# Substitutions in a minibinder against a STAS domain-containing protein

The target is a STAS domain-containing protein from Phycisphaerae, possibly a single domain of it, and the binder is a helical protein of 64 residues.

Target sequence: MQPDSTGQSMFVTPRVEGRCLTLRLRGPSINERESFIITTEAAKSIEAADDVCAFLVLDMQEISFISSMGIGMLLDLRKRATARKMKIVLANVGDQLNTLLSIVKLEKLLSVCNSERDLKRALR

Starting binder sequence: MKKIFEFSKDHRIFLLKLKNLLEKNPKAIKTRKDYLKKVDNLDDDEFEEEIYKFLRKMAKIMKQ

In silico complex, binder last:
Amino acid sequence: MQPDSTGQSMFVTPRVEGRCLTLRLRGPSINERESFIITTEAAKSIEAADDVCAFLVLDMQEISFISSMGIGMLLDLRKRATARKMKIVLANVGDQLNTLLSIVKLEKLLSVCNSERDLKRALR
Amino acid sequence: MKKIFEFSKDHRIFLLKLKNLLEKNPKAIKTRKDYLKKVDNLDDDEFEEEIYKFLRKMAKIMKQ
């Protein structure tokens, strides 16, 4: 967390390390309201990222569930990352969320990494 | 998108019902099988639209 005095983000905690922009999404659920706020805050971070950033990492550690609006959010963030020539990666995806992604085959569009080994491999 | 989750206030319950439906209901199983064949060759925007169509079909089966 790196909040200003009163302007703290309740939903997105950004961090830049090397070529990765990592956004920790605050949970436990991403419903309609959270989806709009996360999209707005994440878009600011994506647009402000240094051109050397090649990866957008969504840290899903706190997220146990997303709605259909949350699916739309993930795809919107993928489109925004692609526009900045960044590859999107979902990290620390829990079992329930992973089940939803698998049911609809979203892993086809979104790289899902649930270990440090998988993440290091995806970030190449 | 909103309509998929209007019949359940707890989205975790929706996922559990969806998982159970896909284990036991022949219509749901066939619907997902057809969905998977359809999405293999779609671009991203077409794929996204098919996801919502699929989830709506599952929600309908879930009600009756």
């Amino acid at each position: 967390m790196q909040p200003d005095s009163t302007g703290q983000s309740m939903f997105v905690t950004p961090r830049v390390e090397g070529r990765c922009l990592t956004l920790r999404l605050r949970g436990p659920s991403i419903n309609e309201r959270e989806s709009f706020i996360i999209t707005t805050e994440a878009a600011k971070s994506i647009e402000a990222a240094d051109d050397v950033c090649a990866f957008l990492v969504l840290d899903m550690q706190e997220i146990s569930f997303i709605s259909s609006m949350g699916i739309g959010m993930l795809l919107d963030l993928r489109k925004r990352a692609t526009a900045r020539k960044m590859k999107i990666v979902l990290a620390n995806v829990g079992d329930q969320l992973n089940t939803l992604l698998s049911i609809v085959k979203l892993e086809k569009l979104l790289s899902v990494c649930n270990s440090e080994r998988d993440l290091k491999r995806a970030l190449r | 998108m909103k309509k998929i989750f209007e019949f359940s206030k707890d989205h975790r319950i929706f996922l559990l019902k969806l998982k159970n439906l896909l284990e036991k209901n022949p219509k749901a199983i066939k619907t997902r099988k057809d969905y998977l064949k359809k999405v293999d060759n779609l671009d991203d925007d077409e794929f996204e639209e098919e996801i919502y169509k699929f989830l709506r079909k599952m929600a309908k089966i879930m009600k009756q």

The site is largely helical. Its hydrophobic surface includes target L75, L100, I103, V104 and L109, bordered by the basic R78, K79, K105 and K108 and by a loop running from F65 to S67. The binder's fourth helix lies across the hydrophobic surface, while its second and third helices converge on target I103.

All structures and binding changes here come from a prediction model, not from measurement. Each candidate is compared with the parent sequence, the best design up to that point.

## F to L at position 5, R to V at 32, Y to E at 35

This candidate is far less likely to bind, by the model, which cannot place it reliably. In the parent sequence, binder R32 hydrogen-bonds to the backbone of target S102 and I103, and Y35 to that of V104, while F5 only grazes target S68. Valine cannot make such side-chain bonds, and glutamate brings charge to a hydrophobic patch; either may contribute.

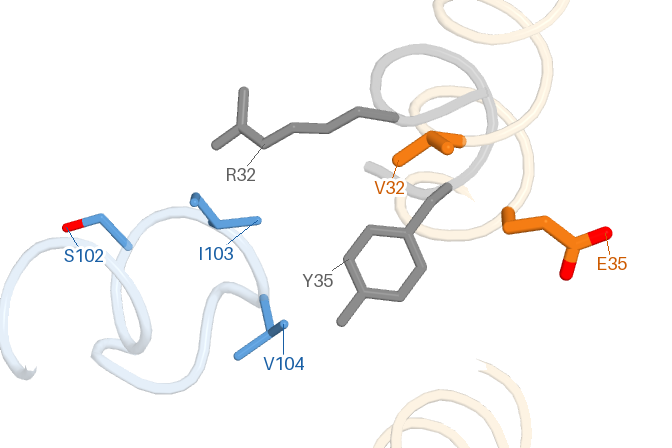
R to V at 32 and Y to E at 35 near target S102, I103 and V104, with old side chains gray, new ones orange and target residues blue. Each close-up shows one of several predicted models, with close polar atoms joined by dashes; the text counts only contacts that most of the models share.

## F to L at position 5, D to G at 45, L to V at 55

These substitutions are predicted to impair binding. Binder L5 now rests against target S68, but G45 gives up the salt bridge to target K79, and the shorter V55 no longer reaches target V104. Glycine also tends to destabilize helices, so the cost could come from lost contacts, a looser fourth helix or both.

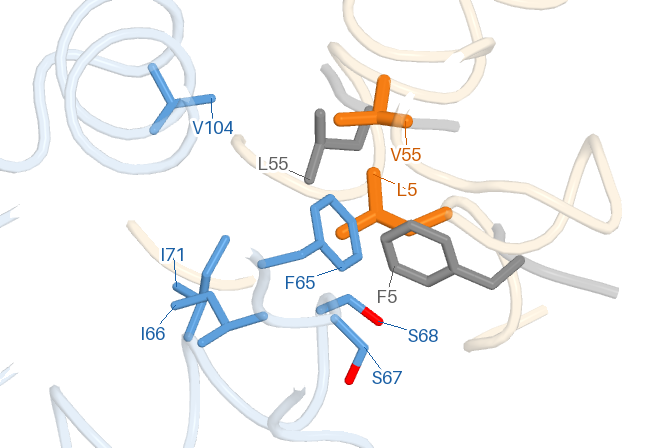
F to L at 5 and L to V at 55, with target F65 to S68, I71 and V104.

## R to Y at position 12, K to R at 19, D to P at 44, F to Y at 54

A much weaker binder is expected, with no dependable arrangement on the target. Binder R12 and K19 are peripheral in the parent sequence, whereas D44 pairs with target R78 and F54 lies against target I103 and V104. Proline removes that charge pairing, and tyrosine adds a hydroxyl to a nonpolar contact, though neither effect is isolated.

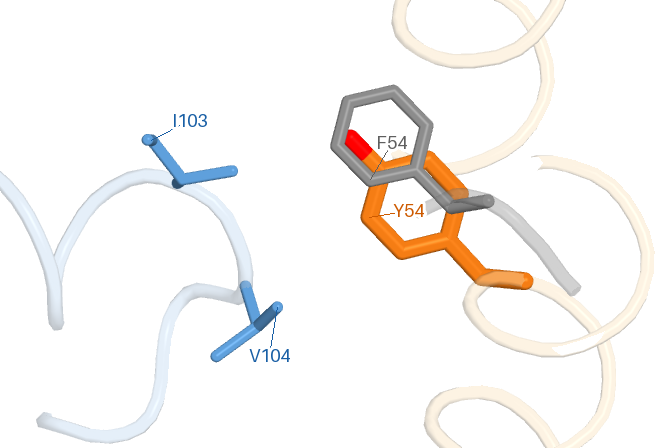
F to Y at 54 beside target I103 and V104.

## L to Q at position 22, Y to N at 35, D to E at 44, F to Y at 54

The model rates this candidate much less likely to bind and leaves its position uncertain. Binder E44 retains the charge that pairs with target R78. The other substitutions all add polarity to side chains that cover target I103 or V104, suggesting that this patch needs hydrophobic partners.

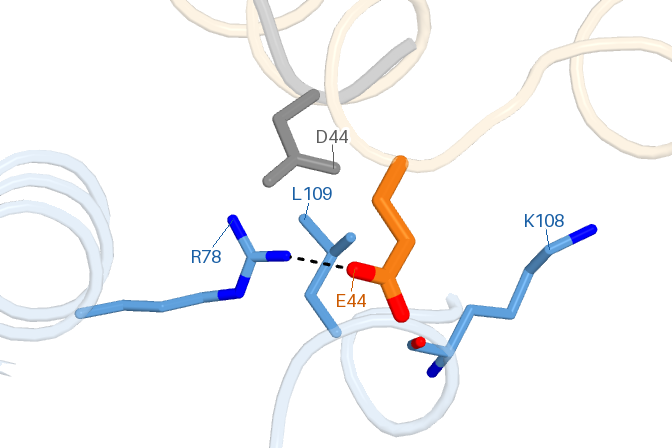
D to E at 44 near target R78, K108 and L109.

## F to H at position 5, F to Y at 47, F to M at 54

Binding is predicted to be severely impaired, and no credible complex emerges. In the parent sequence, binder F47 fits against target K105, K108 and L109, with F54 on I103 and V104. Both replacements tried at position 54 accompany large predicted losses, which hints that phenylalanine matters there, but neither is tested alone.

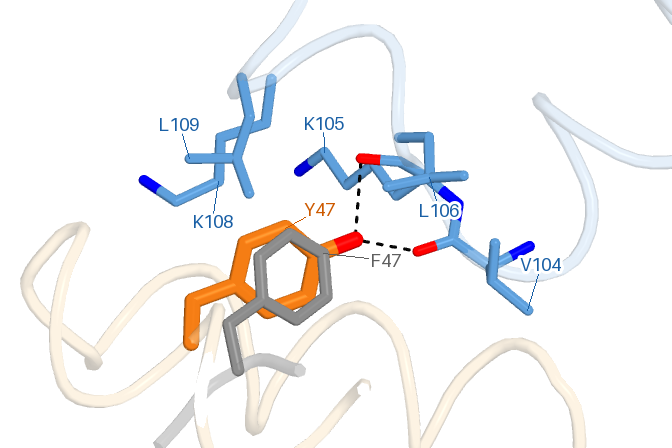
F to Y at 47, with target V104, K105, L106, K108 and L109.

## Y to W at position 35

With tryptophan here, the candidate is expected to be a stronger binder, and it becomes the parent sequence. Binder W35 still covers target V104 but lacks tyrosine's hydrogen bond to its backbone, so that bond appears dispensable. The binder also shifts: H11 gains contacts with target S68 and M69, and R12 with N31, while L15 leaves target Q96 and L100 and L22 leaves I103. The benefit may lie in the ring or in this repositioning.

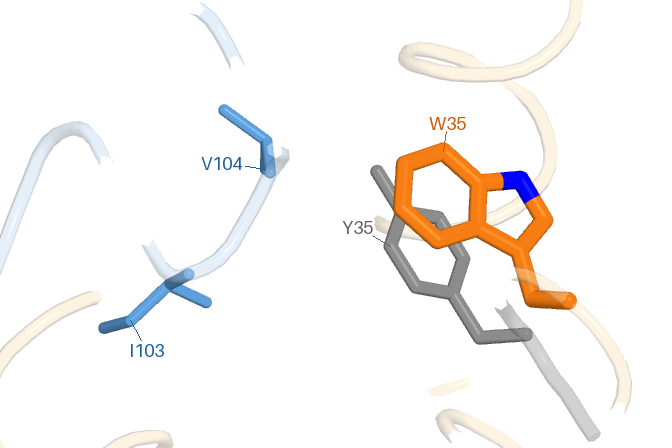
Y to W at 35 beside target I103 and V104.

## R to Y at position 12, L to T at 36, F to Y at 47

This combination is less likely to bind, by the model. Binder Y12 loses arginine's contact with target N31 and only skims S67, while T36 still meets target K105. Binder Y47 keeps its packing and adds hydrogen bonds to the backbone of target V104 and K105. Those extra bonds evidently do not make up for the combined cost.

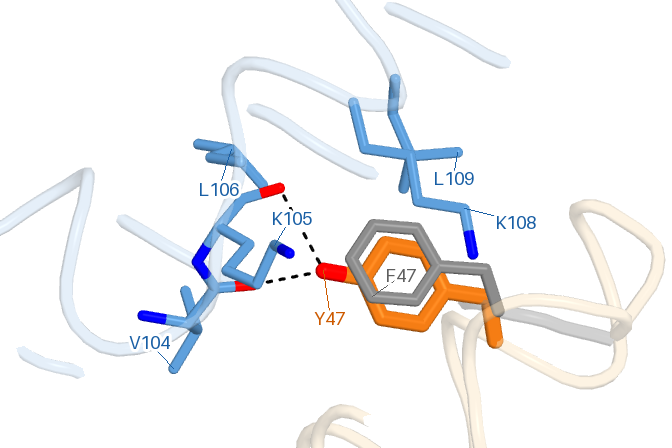
F to Y at 47 among target V104, K105, L106, K108 and L109.

## E to F at position 48

Phenylalanine is predicted to impair binding. Binder E48 forms salt bridges with target R78 and K79 while lying against L75; F48 contacts target G72 and L75 but cannot pair with a charge. The binder moves, returning L15 to target L100 but undoing the contacts of H11 and R12 with target S68, M69 and N31. The lost salt bridges are a plausible cause.

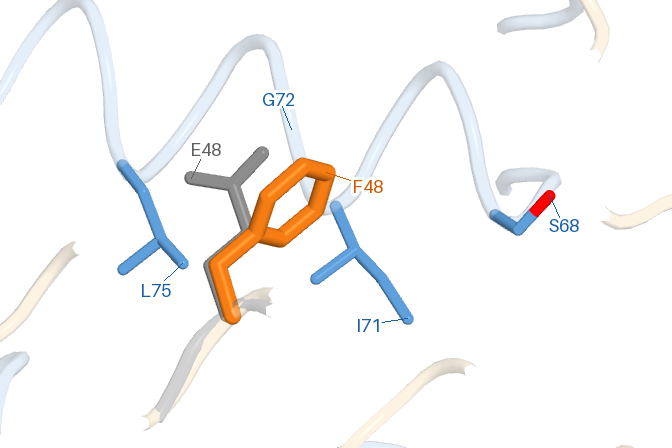
E to F at 48 near target S68, I71, G72 and L75, with the old binder overlaid on the new pose.

## E to Y at position 48

The expected result is a weaker binder. Binder Y48 hydrogen-bonds to the backbone of target S68 and lies against I71, G72 and L75, but the salt bridges disappear and the binder shifts much as it does with phenylalanine. Together, these single substitutions suggest that an acid suits this basic rim better than an aromatic ring.

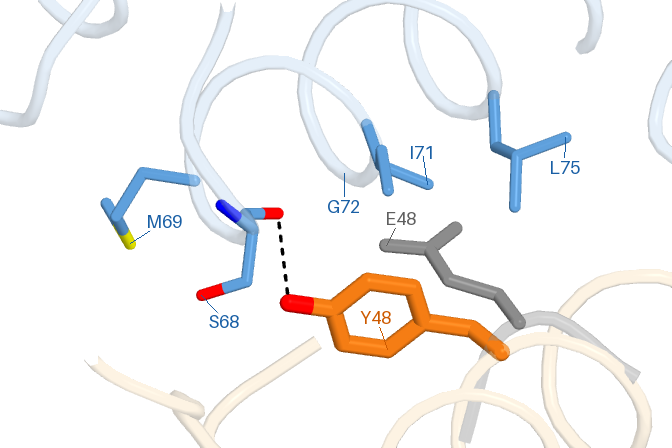
E to Y at 48 near target S68, M69, I71, G72 and L75, with the old binder overlaid on the new pose.

## L to I at position 18

Predicted binding is essentially unchanged, and leucine stays. Both isomers touch target I103, so this contact seems tolerant of where the side chain branches.

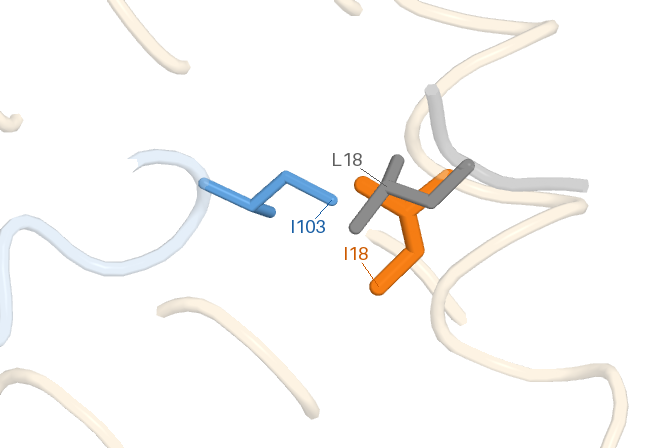
L to I at 18 beside target I103.

## R to D at position 12, K to Q at 19, W to F at 35

These substitutions are predicted to improve binding and are carried forward together. Binder D12 trades arginine's contact with target N31 for hydrogen bonds to target S67 and S68 and the backbone of E32, S68 and M69. A short carboxylate suits such hydroxyl and amide donors, which may outweigh the nearby negative charge of target E32.

Binder Q19 meets target L100 instead of T99, and F35 still covers V104. As the binder repositions, its first helix settles onto target F36, S68 and M69, although L18 leaves target I103. No single substitution can be credited.

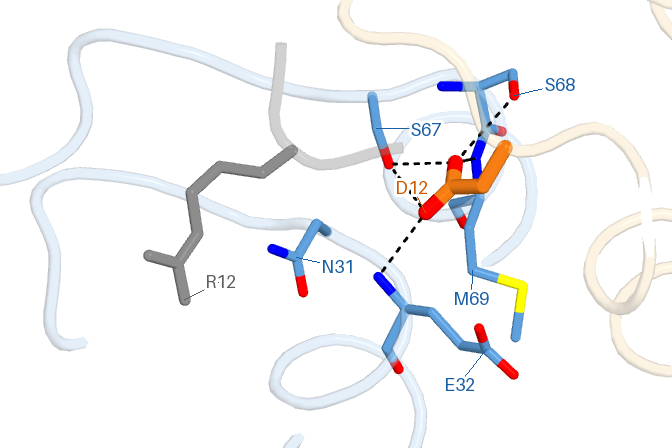
R to D at 12 among target N31, E32, S67, S68 and M69, with the old binder overlaid on the new pose.

## F to K at position 14, L to E at 16, V to I at 39

By the model, this candidate is more likely to bind, making it the new parent sequence. Binder K14 gives up most of phenylalanine's packing around target N31 and F65 to S67, and E16 keeps target F65 but loses L100. Binder I39 extends to target K105, and L15 and L18 regain target S68 and I103, respectively, while D40 loses a salt bridge to K108. This mixture of gains and losses does not clearly explain the outcome.

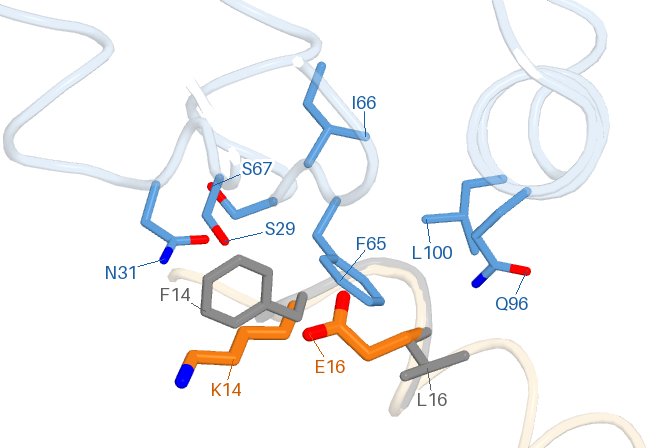
F to K at 14 and L to E at 16, with target S29, N31, F65 to S67, Q96 and L100.

## L to M at position 15, R to H at 32, F to I at 47

The candidate is about as likely to bind as the parent sequence, by the model, and is set aside. Flexible binder M15 preserves leucine's backbone hydrogen bond with target I66 and most of its packing. Binder H32 retains only the bond to the target I103 backbone but avoids arginine's like-charge approach to K105, while I47 keeps target K108 and L109. Small gains and losses may cancel.

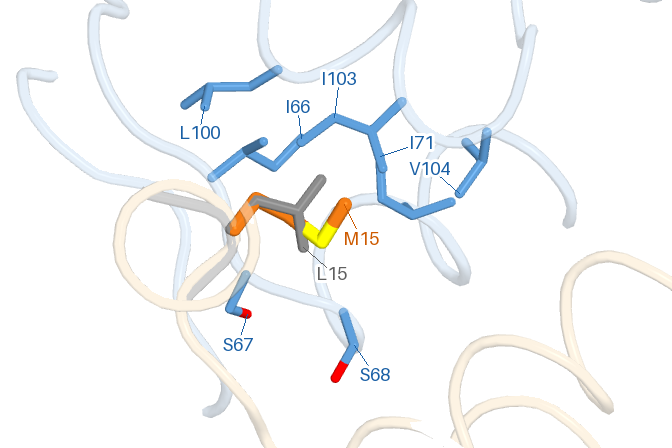
L to M at 15 among target I66 to S68, I71, L100, I103 and V104.

## S to L at position 8

Leucine leaves predicted binding about the same, so serine is retained. Either side chain touches target M69, and the larger one finds no new partner.

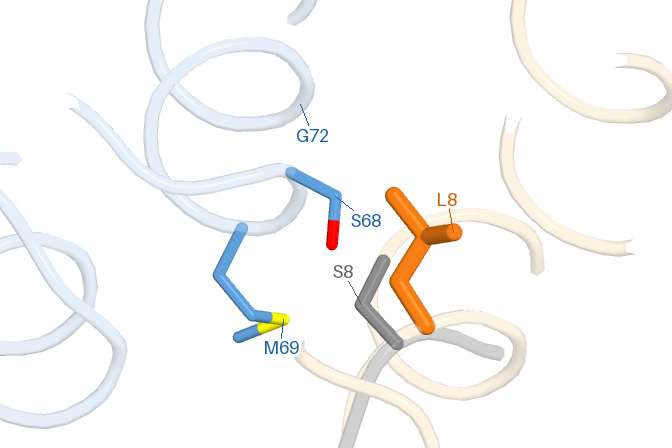
S to L at 8 near target S68, M69 and G72.

## I to Y at position 4, F to L at 7, S to L at 8, K to E at 60

A stronger binder is expected, and the whole set enters the parent sequence. Binder I4 touches only target G72 and D76; Y4 extends to M69 and M73, and hydrogen-bonds to target T39 and the backbone of target S35. Tyrosine thus offers both a ring for the methionines and a polar tip.

Binder L7 and E60 have no lasting target contact, L8 stays on target M69, and D12 loses its bond to target E32. Since L8 alone makes little predicted difference, Y4 is the likeliest contributor, although it is not isolated.

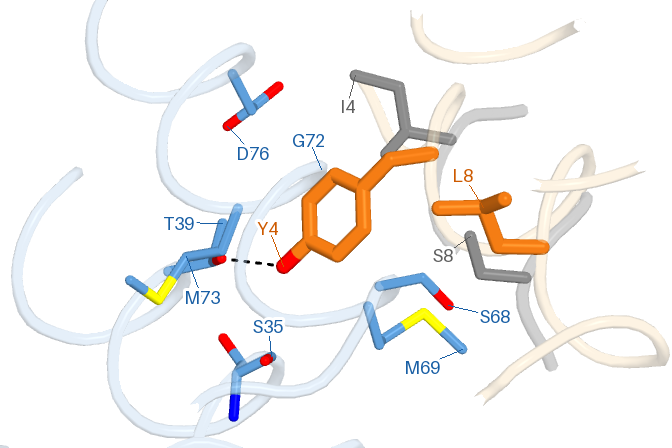
I to Y at 4 and S to L at 8, with target S35, T39, S68, M69, G72, M73 and D76.

## M to D at position 1, L to S at 8, L to F at 15

The model makes this candidate less likely to bind. Binder L15 nestles among target I66 to S68, I71 and L100; F15 instead meets Q96 and L100, losing the backbone bond with I66, perhaps because the ring fits poorly. Binder D1 gains a backbone bond to target D76 but brings like charges together. Binder S8 still touches target M69, while F5 leaves it and L55 leaves V104.

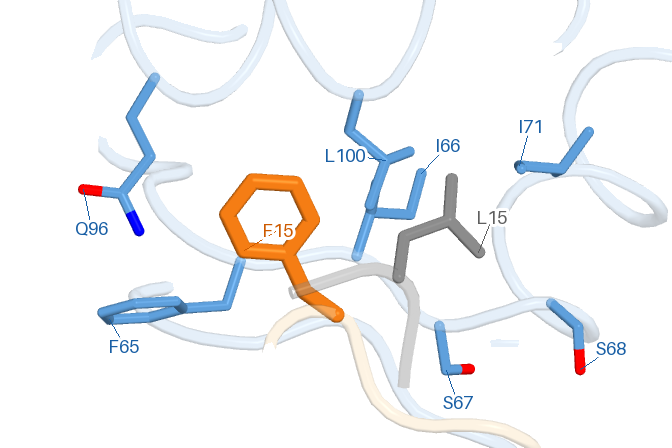
L to F at 15, with target F65 to S68, I71, Q96 and L100.

## M to S at position 1

No appreciable change in binding is predicted, and methionine remains. Binder M1 has no persistent contact and S1 merely brushes target D76 and R80, so this terminus appears to contribute little.

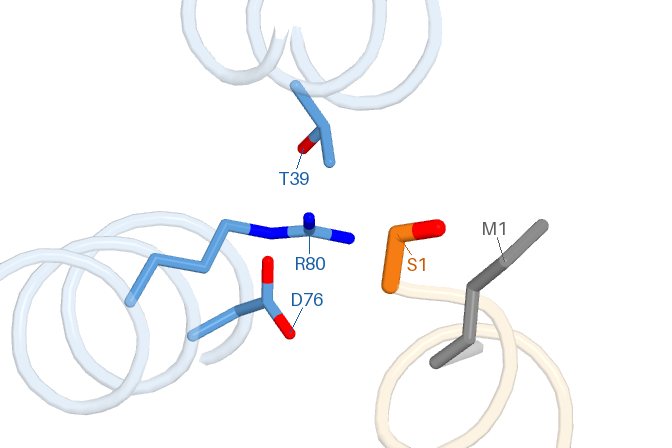
M to S at 1 near target T39, D76 and R80.

## The resulting design

The best design is the candidate that introduces Y4, L7, L8 and E60, inheriting D12, K14, E16, Q19, F35 and I39. It is expected to be a much stronger binder than the starting sequence, and its interface is modelled with confidence.

Final binder sequence: MKKYFELLKDHDIKLEKLQNLLEKNPKAIKTRKDFLKKIDNLDDDEFEEEIYKFLRKMAEIMKQ

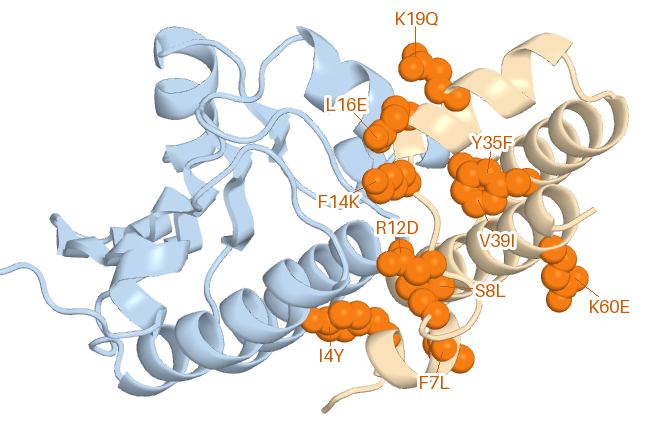
The final complex, with the target pale blue, the binder pale orange and side chains that differ from the start as orange spheres.

## What the predictions favor against this target

The predictions favor hydrophobic cover over target I103 and V104, supplied by binder L18, F35, I51, F54 and L55, with an aromatic ring at 35 and F47 against target L109. Acids at binder positions 44, 45 and 48 complement target R78 and K79, the evidence being clearest for E48. Around target I66 to M69, the preferred designs combine a short acid at binder position 12, a backbone bond from I13, and leucine or methionine at 15. Binder Y4, F5 and L8 cover target M69, with Y4 adding hydrogen bonds.

An aromatic ring at binder position 48 is best avoided, as it is predicted to impair binding on its own. Evidence from combined substitutions also argues, less firmly, against polar replacements facing target I103 and V104, glycine or proline at the start of the fourth helix, a shorter side chain at 55 and phenylalanine at 15.